# Designing a minibinder for a COQ10 START domain protein

Target, a coenzyme Q-binding protein COQ10 START domain-containing protein from Chloroflexota: MIKISATYHHNFTFPADLDACFAYYSRLSQTLSFLPHISIVKSYREDQFRVLYSTTELGIYRVNIYCDLQLNADSAEYRLVIQPLENGTSPTKTSFGLYSLTGQGYYSSESILSRDGDQTTIDFRLQLHSSLPVPLALRLMPENVISKIANEITHWRMREIADGFMRRSIQAFTSMGF

Starting binder, 75 residues: DRLTPAERRRYEAEVEALAFEILDAVADADDPRARGKKRLATIILGVVKNQPDDNPLNAEDYEWLKILLRPYANM

The predicted pose of the binder on its target:
């Protein structure tokens, strides 16, 4: 199994006041749609989703990671939390091929919004934990090596996701203001 | 299975030489294959650079990193 444990922290400024910014990001399914490489597979409730993260890594490896998410918006604290949905009995399917893997991820993030004049500062923290099957093409490689490579890839991808989320969400917001 | 400091420097140099050869070869390219090569080389440099003291790479690990890089370094 490939062991993944990665974190990322990013601050950015949103071009609206605190209440407007919080209301904007509290539209939970819309907010998820700004994440690169992520699609909503199932909506369990307005605040509970199954998402699929899908990428091609190193030009040939297909990686599919399902995450079941609970989203919470706390207007008193101006805090948005995404965390793994508690599914103690839900089946988790893993699979692998010659150059592919599918598994389950445990994603969490926290966004703390604070006033910054007439704008909002967002302190965004995210983390991913997973244990994923090894593609057949890599079967002879030591799992420690595969896991170290996979964690470096994950750190790059988490940075890409955070930066893409910021850019896409701000662009969508400013397009509405016109 | 821990490497001596001299062995570690030798293995690091061998992996880095392959990674930098790839980065130099694709420095000005922007097609998807070139981006994939840049990413692989950069990731492997990160694996070597970011070794924790309590879980360092051993000799077999370095040989596998070279195996991953070698097909791209000779293009």
């Amino acid at each position: 199994m490939i062991k993944i444990s990665a974190t990322y922290h990013h601050n950015f400024t949103f071009p609206a006041d605190l209440d407007a910014c919080f209301a904007y990001y509290s539209r939970l399914s819309q907010t998820l749609s700004f994440l690169p490489h992520i699609s909503i597979v199932k909506s369990y409730r307005e605040d509970q989703f199954r998402v699929l993260y899908s990428t091609t890594e190193l030009g040939i490896y297909r990686v599919n990671i399902y995450c079941d998410l609970q989203l919470n918006a706390d207007s008193a604290e101006y805090r948005l939390v995404i965390q793994p949905l508690e599914n103690g009995t839900s089946p988790t399917k893993t699979s692998f091929g010659l150059y592919s893997l599918t598994g389950q991820g445990y994603y969490s993030s926290e966004s703390i919004l604070s006033r910054d004049g007439d704008q909002t500062t967002i302190d965004f923290r995210l983390q991913l934990h997973s244990s994923l099957p090894v593609p057949l093409a890599l079967r002879l490689m030591p799992e420690n090596v595969i896991s170290k490579i996979a964690n470096e890839i994950t750190h790059w991808r988490m940075r890409e996701i955070a930066d893409g989320f910021m850019r896409r969400s701000i662009q969508a917001f400013t397009s509405m203001g016109f | 299975d821990r490497l001596t400091p001299a062995e570690r420097r030798r293995y690091e140099a061998e992996v880095e030489a392959l990674a930098f050869e790839i980065l130099d070869a694709v420095a000005d390219a922007d097609d998807p294959r070139a981006r994939g090569k840049k990413r692989l080389a950069t990731i492997i440099l990160g694996v070597v650079k970011n070794q924790p003291d309590d879980n360092p790479l051993n000799a077999e690990d370095y040989e596998w990193l070279k195996i991953l890089l070698r097909p791209y370094a000779n293009m």

The target's site includes a helix spanning N144 to R157, the loop before it (L138 to P142), and a strand-and-loop stretch from T56 to Y61. The binder faces it with helices 2 and 3 and their connecting loop. All structures and outcomes here are computed predictions, not assay results.

## Design 1

Q: The binder's W64, on helix 3, packs against target L140, M141 and P142. Would binding be predicted to get better or worse after W64M?

A: Worse, and no reliable pose emerges. Flexible methionine probably cannot replace the broad ring lying against this nonpolar loop.

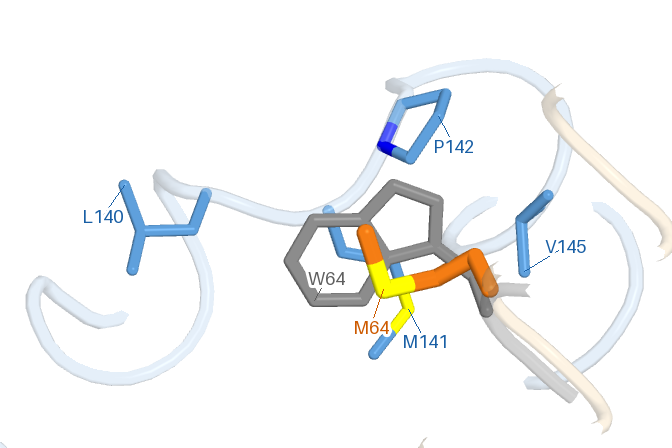
W64M near target L140, M141 and P142, with the old side chain gray, the new one orange and target residues blue. Here and below, any dashes link polar atoms that lie close in one sampled model; the description keeps to bonds found in a majority of the models.

## Design 2

Q: Binder L40 (helix 2) touches target L58, and binder L57 (loop) rests on target K148. What is the predicted net effect of L40I with L57K?

A: A net loss, with the binder's placement uncertain. A lysine beside target K148 may be repelled, though L40I could also contribute.

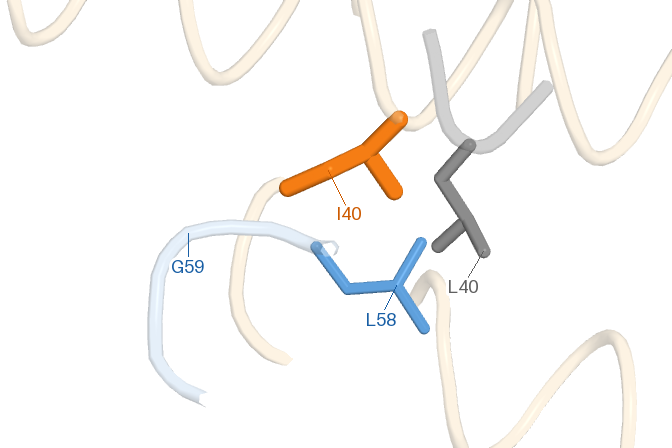
L40I beside target L58 and G59.

## Design 3

Q: Binder R39 (helix 2) lies near the like-charged target R157, while helix 3's E60, D61 and L65 touch target P142, V145 and I149, respectively. Do R39L, E60V, D61I and L65I weaken the predicted hold?

A: Yes, and the model cannot settle on a pose. Three new β-branched residues may strain helix 3, but no change is tested alone.

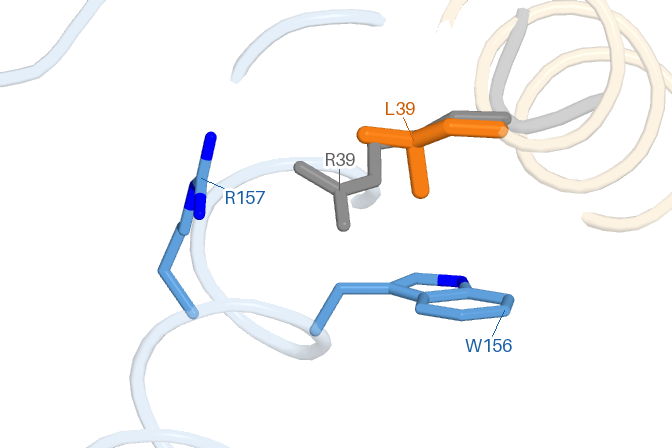
R39L, overlaid on the earlier pose, near target W156 and R157.

## Design 4

Q: Binder T42, on helix 2, has no consistent target contact. Does T42G leave predicted binding better or worse than the current lead's?

A: Neither; it looks about equal, so the lead stays. Glycine makes no steady contact either, suggesting that threonine adds little.

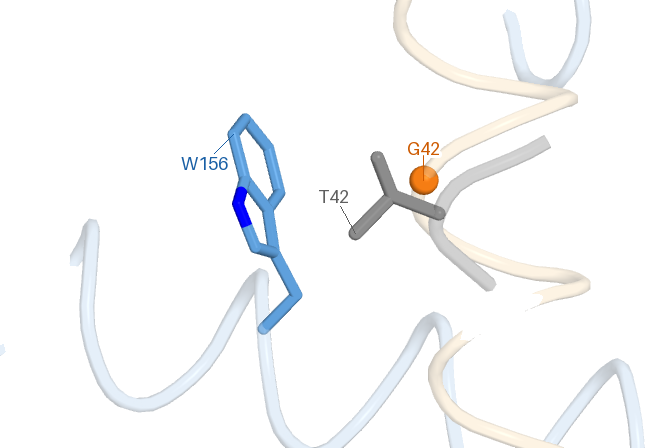
T42G near target W156.

## Design 5

Q: Binder I43 (helix 2) packs against target I149, E152 and I153, and binder L65 also meets I149. Should binding be better or worse after I43M and L65V?

A: Worse, the prediction says, and no dependable pose remains. Either change might disturb the close fit around target I149.

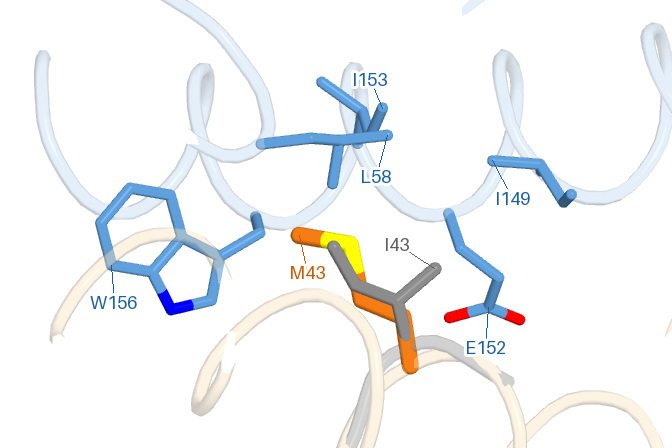
I43M among target L58, I149, E152, I153 and W156.

## Design 6

Q: Binder R39 sits near target R157, and binder L57 against target K148. What net effect is expected from R39K with L57V?

A: Essentially none, so neither is kept. K39 touches target L58 but still puts positive charge near R157, and V57 preserves the K148 packing. New contacts, including a salt bridge from binder D61 to target K148, bring no clear gain.

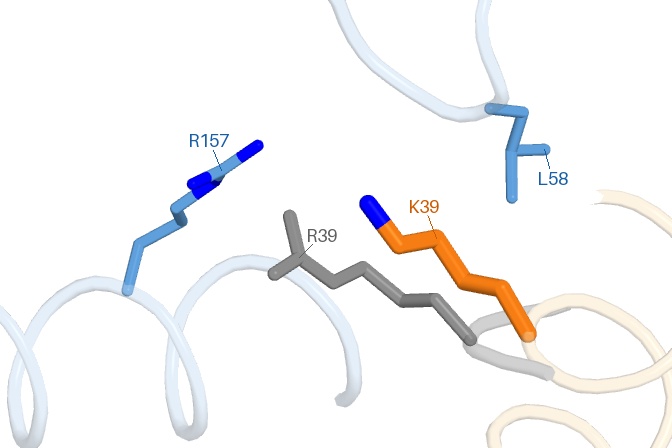
R39K with target L58 and R157.

## Design 7

Q: Binder N50, on helix 2, hydrogen-bonds to target E152. Does N50Y reduce the modelled hold?

A: No, the hold is about the same, and the lead stands. Tyrosine only grazes E152, so that hydrogen bond seems dispensable.

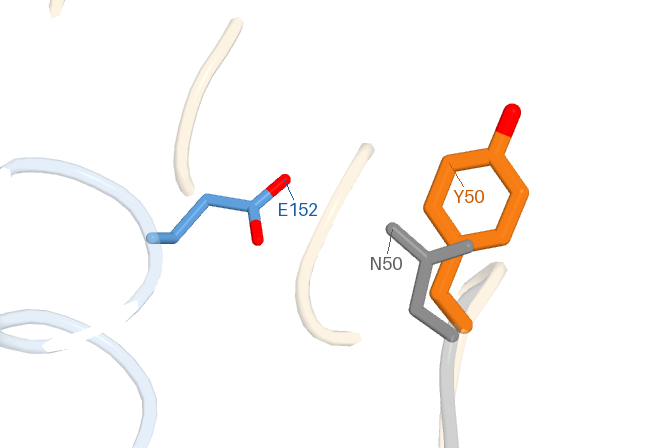
N50Y beside target E152.

## Design 8

Q: The binder's loop residue N55 hydrogen-bonds to target N144 and, through backbone, K148. Binder W64 covers target L140 to P142, L65 meets target I149, and T42 has no steady partner. Do T42S, N55H, W64Y and L65F leave predicted binding better or worse?

A: Worse, without a trustworthy pose. Replacing tryptophan is a suspect, given design 1, but lost hydrogen bonds or crowding by phenylalanine are also possible.

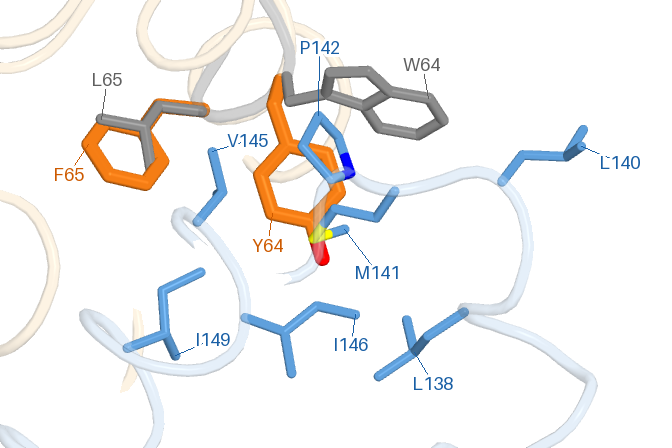
W64Y and L65F, overlaid on the earlier pose, near target L140, M141, P142 and I149.

## Design 9

Q: Binder T42 makes no lasting contact with the target. Is binding expected to be better or worse after T42I?

A: Neither; it should be similar, and T42 stays. Isoleucine reaches target W156, but this extra contact apparently counts for little.

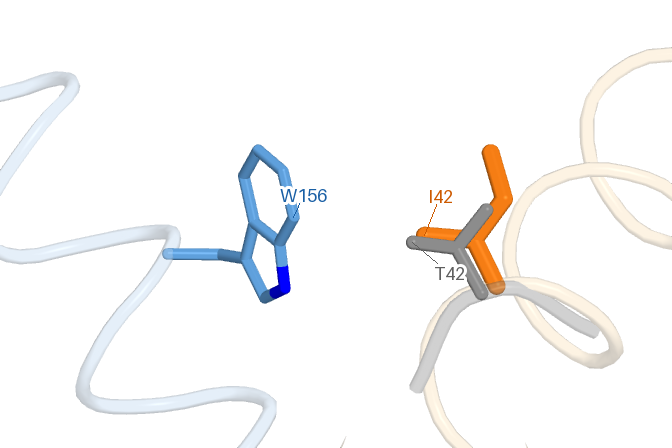
T42I beside target W156.

## Design 10

Q: Binder V47 (helix 2) nestles against target K148, I149 and E152, and binder W64 against target L140 to P142. What is the computed net effect of V47M with W64I?

A: A net loss, leaving the pose unresolved. Methionine may be too long for valine's spot, or isoleucine too small for tryptophan's.

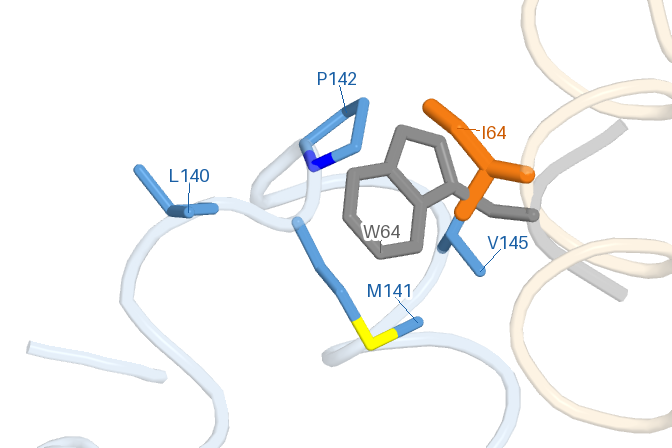
W64I near target L140, M141, P142 and V145.

## Design 11

Q: Binder G46 (helix 2) hardly touches target E152, and binder D61 packs on target V145. Do G46A and D61E loosen the predicted hold?

A: No, it becomes much firmer, and this design takes the lead with both changes. A46 packs against target E152, E61 adds packing and a hydrogen bond with target N144, and binder R39 now touches target L58. Alanine may fill a gap and steady its helix while glutamate reaches farther, but their shares cannot be separated.

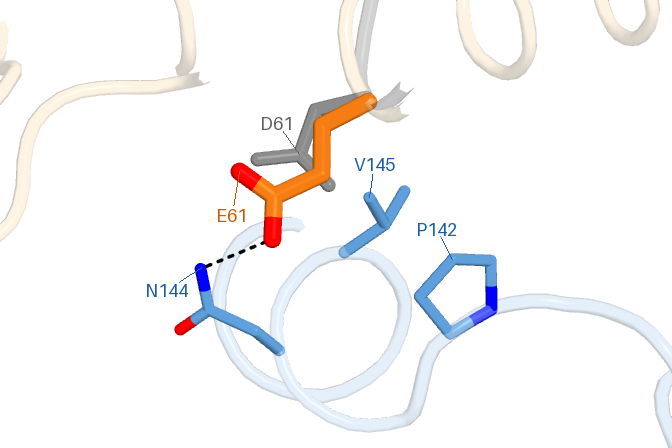
D61E with target P142, N144 and V145.

## Design 12

Q: Binder V47 contacts target K148, I149 and E152, while binder L65 now only brushes target V145 and I149. Do V47H and L65F leave predicted binding better or worse than the current lead's?

A: Far worse, and the binder finds no convincing position. Either ring could crowd the target helix, and histidine also brings polarity against I149.

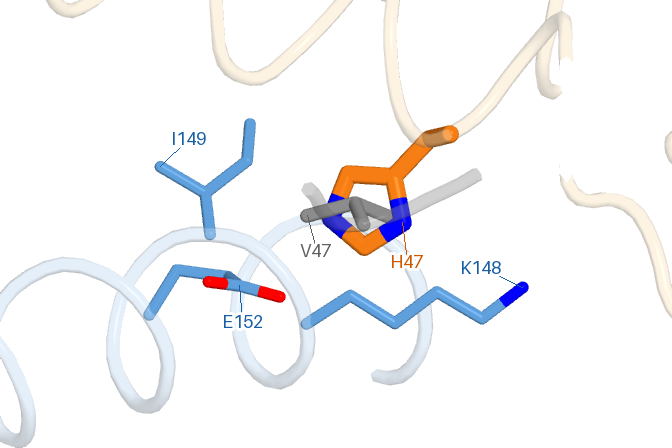
V47H against target K148, I149 and E152.

## Design 13

Q: Binder L40 touches target L58, V47 the target helix, E61 target N144 and V145, and W64 the target's nonpolar loop. Would modelled binding be better or worse after L40K, V47F, E61V and W64Y?

A: Much worse, with no credible pose. Valine cannot keep glutamate's side-chain hydrogen bond, and three nonpolar contacts are altered too, so the cause is unclear.

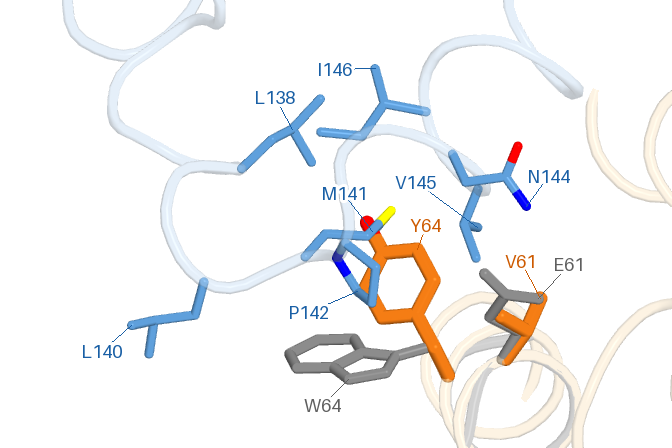
W64Y and E61V, overlaid on the earlier pose, near target L140, M141, P142, N144 and V145.

## Design 14

Q: Binder G36 (helix 2) skims target L58 and G59, and E60 skims target P142. Binder V47 packs on the target helix, and L68 (helix 3) on target M141. What net effect is predicted for G36S, V47A, E60Y and L68Q?

A: A large loss, and the placement becomes doubtful. Shrinking V47 and making L68 polar could both remove useful packing, though neither is isolated.

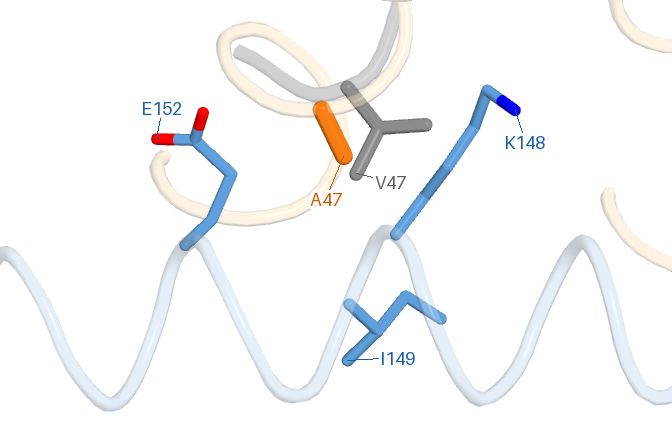
V47A beside target K148, I149 and E152.

## Design 15

Q: Binder R39 packs against target L58 and W156, close to the positive R157. Does R39Q reduce the expected hold?

A: No, the hold becomes firmer, and this is the new lead. Q39 retains the packing and hydrogen-bonds to target E57 and the backbone of L58. Binder I43 also gains contact with target W156, and N50 packs on target E152. A neutral amide probably relieves repulsion that lysine preserved in design 6, while forming bonds that leucine in design 3 could not.

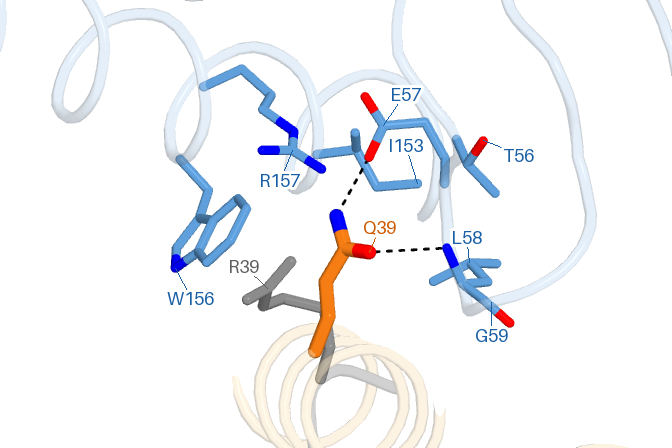
R39Q with target E57, L58, W156 and R157.

## Design 16

Q: Binder L40 touches target L58, and E61 packs on target P142, N144 and V145, hydrogen-bonding to N144. Binder F20 (helix 1) and A73 (helix 3) have no steady partners. Do F20Y, L40A, E61D and A73R leave predicted binding better or worse?

A: Better, and all four carry forward. A40 still touches target L58, D61 keeps only V145, and Y20 and R73 make no steady contact. Elsewhere, binder I43 reaches target L58, I44 meets target I149, and Y72 hydrogen-bonds to the L58 backbone. Smaller A40 may let the binder settle closer, though no change is isolated. Improving despite the return to D61 suggests that E61 is not essential.

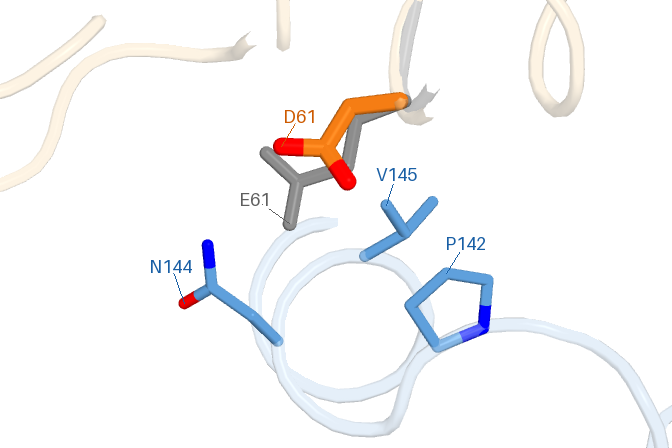
E61D with target P142, N144 and V145.

## What this target wants

Design 16 is the best overall, with a confidently modelled interface and far better predicted binding than the start. It carries F20Y, R39Q, L40A, G46A and A73R.

Its sequence: DRLTPAERRRYEAEVEALAYEILDAVADADDPRARGKKQAATIILAVVKNQPDDNPLNAEDYEWLKILLRPYRNM

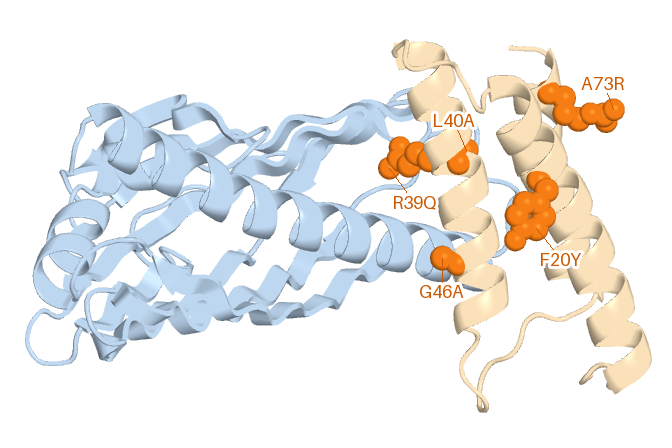
The whole final complex, target pale blue and binder pale orange, with side chains that differ from the start as orange spheres.

The predictions favor a nonpolar center, with binder I43, I44 and V47 against the target helix around I149 and I153, and W64 and L68 against the target loop around M141. Every design replacing V47, W64 or L65 fares worse, though only W64M is tested alone.

Near target E57, L58 and R157, they favor a neutral hydrogen-bonding side chain at binder position 39. Alanine suits binder positions 40 and 46, although each arrives with other changes. At the edges, binder N55 bonds to target N144 and K148, D61 touches target V145, and Y72 bonds to the target L58 backbone. Binder positions 42 and 50 tolerate the substitutions tried.

The predictions argue against positive charge beside target R157 and, more tentatively, against lysine beside target K148, rings at binder positions 47 and 65, and anything smaller than tryptophan at 64.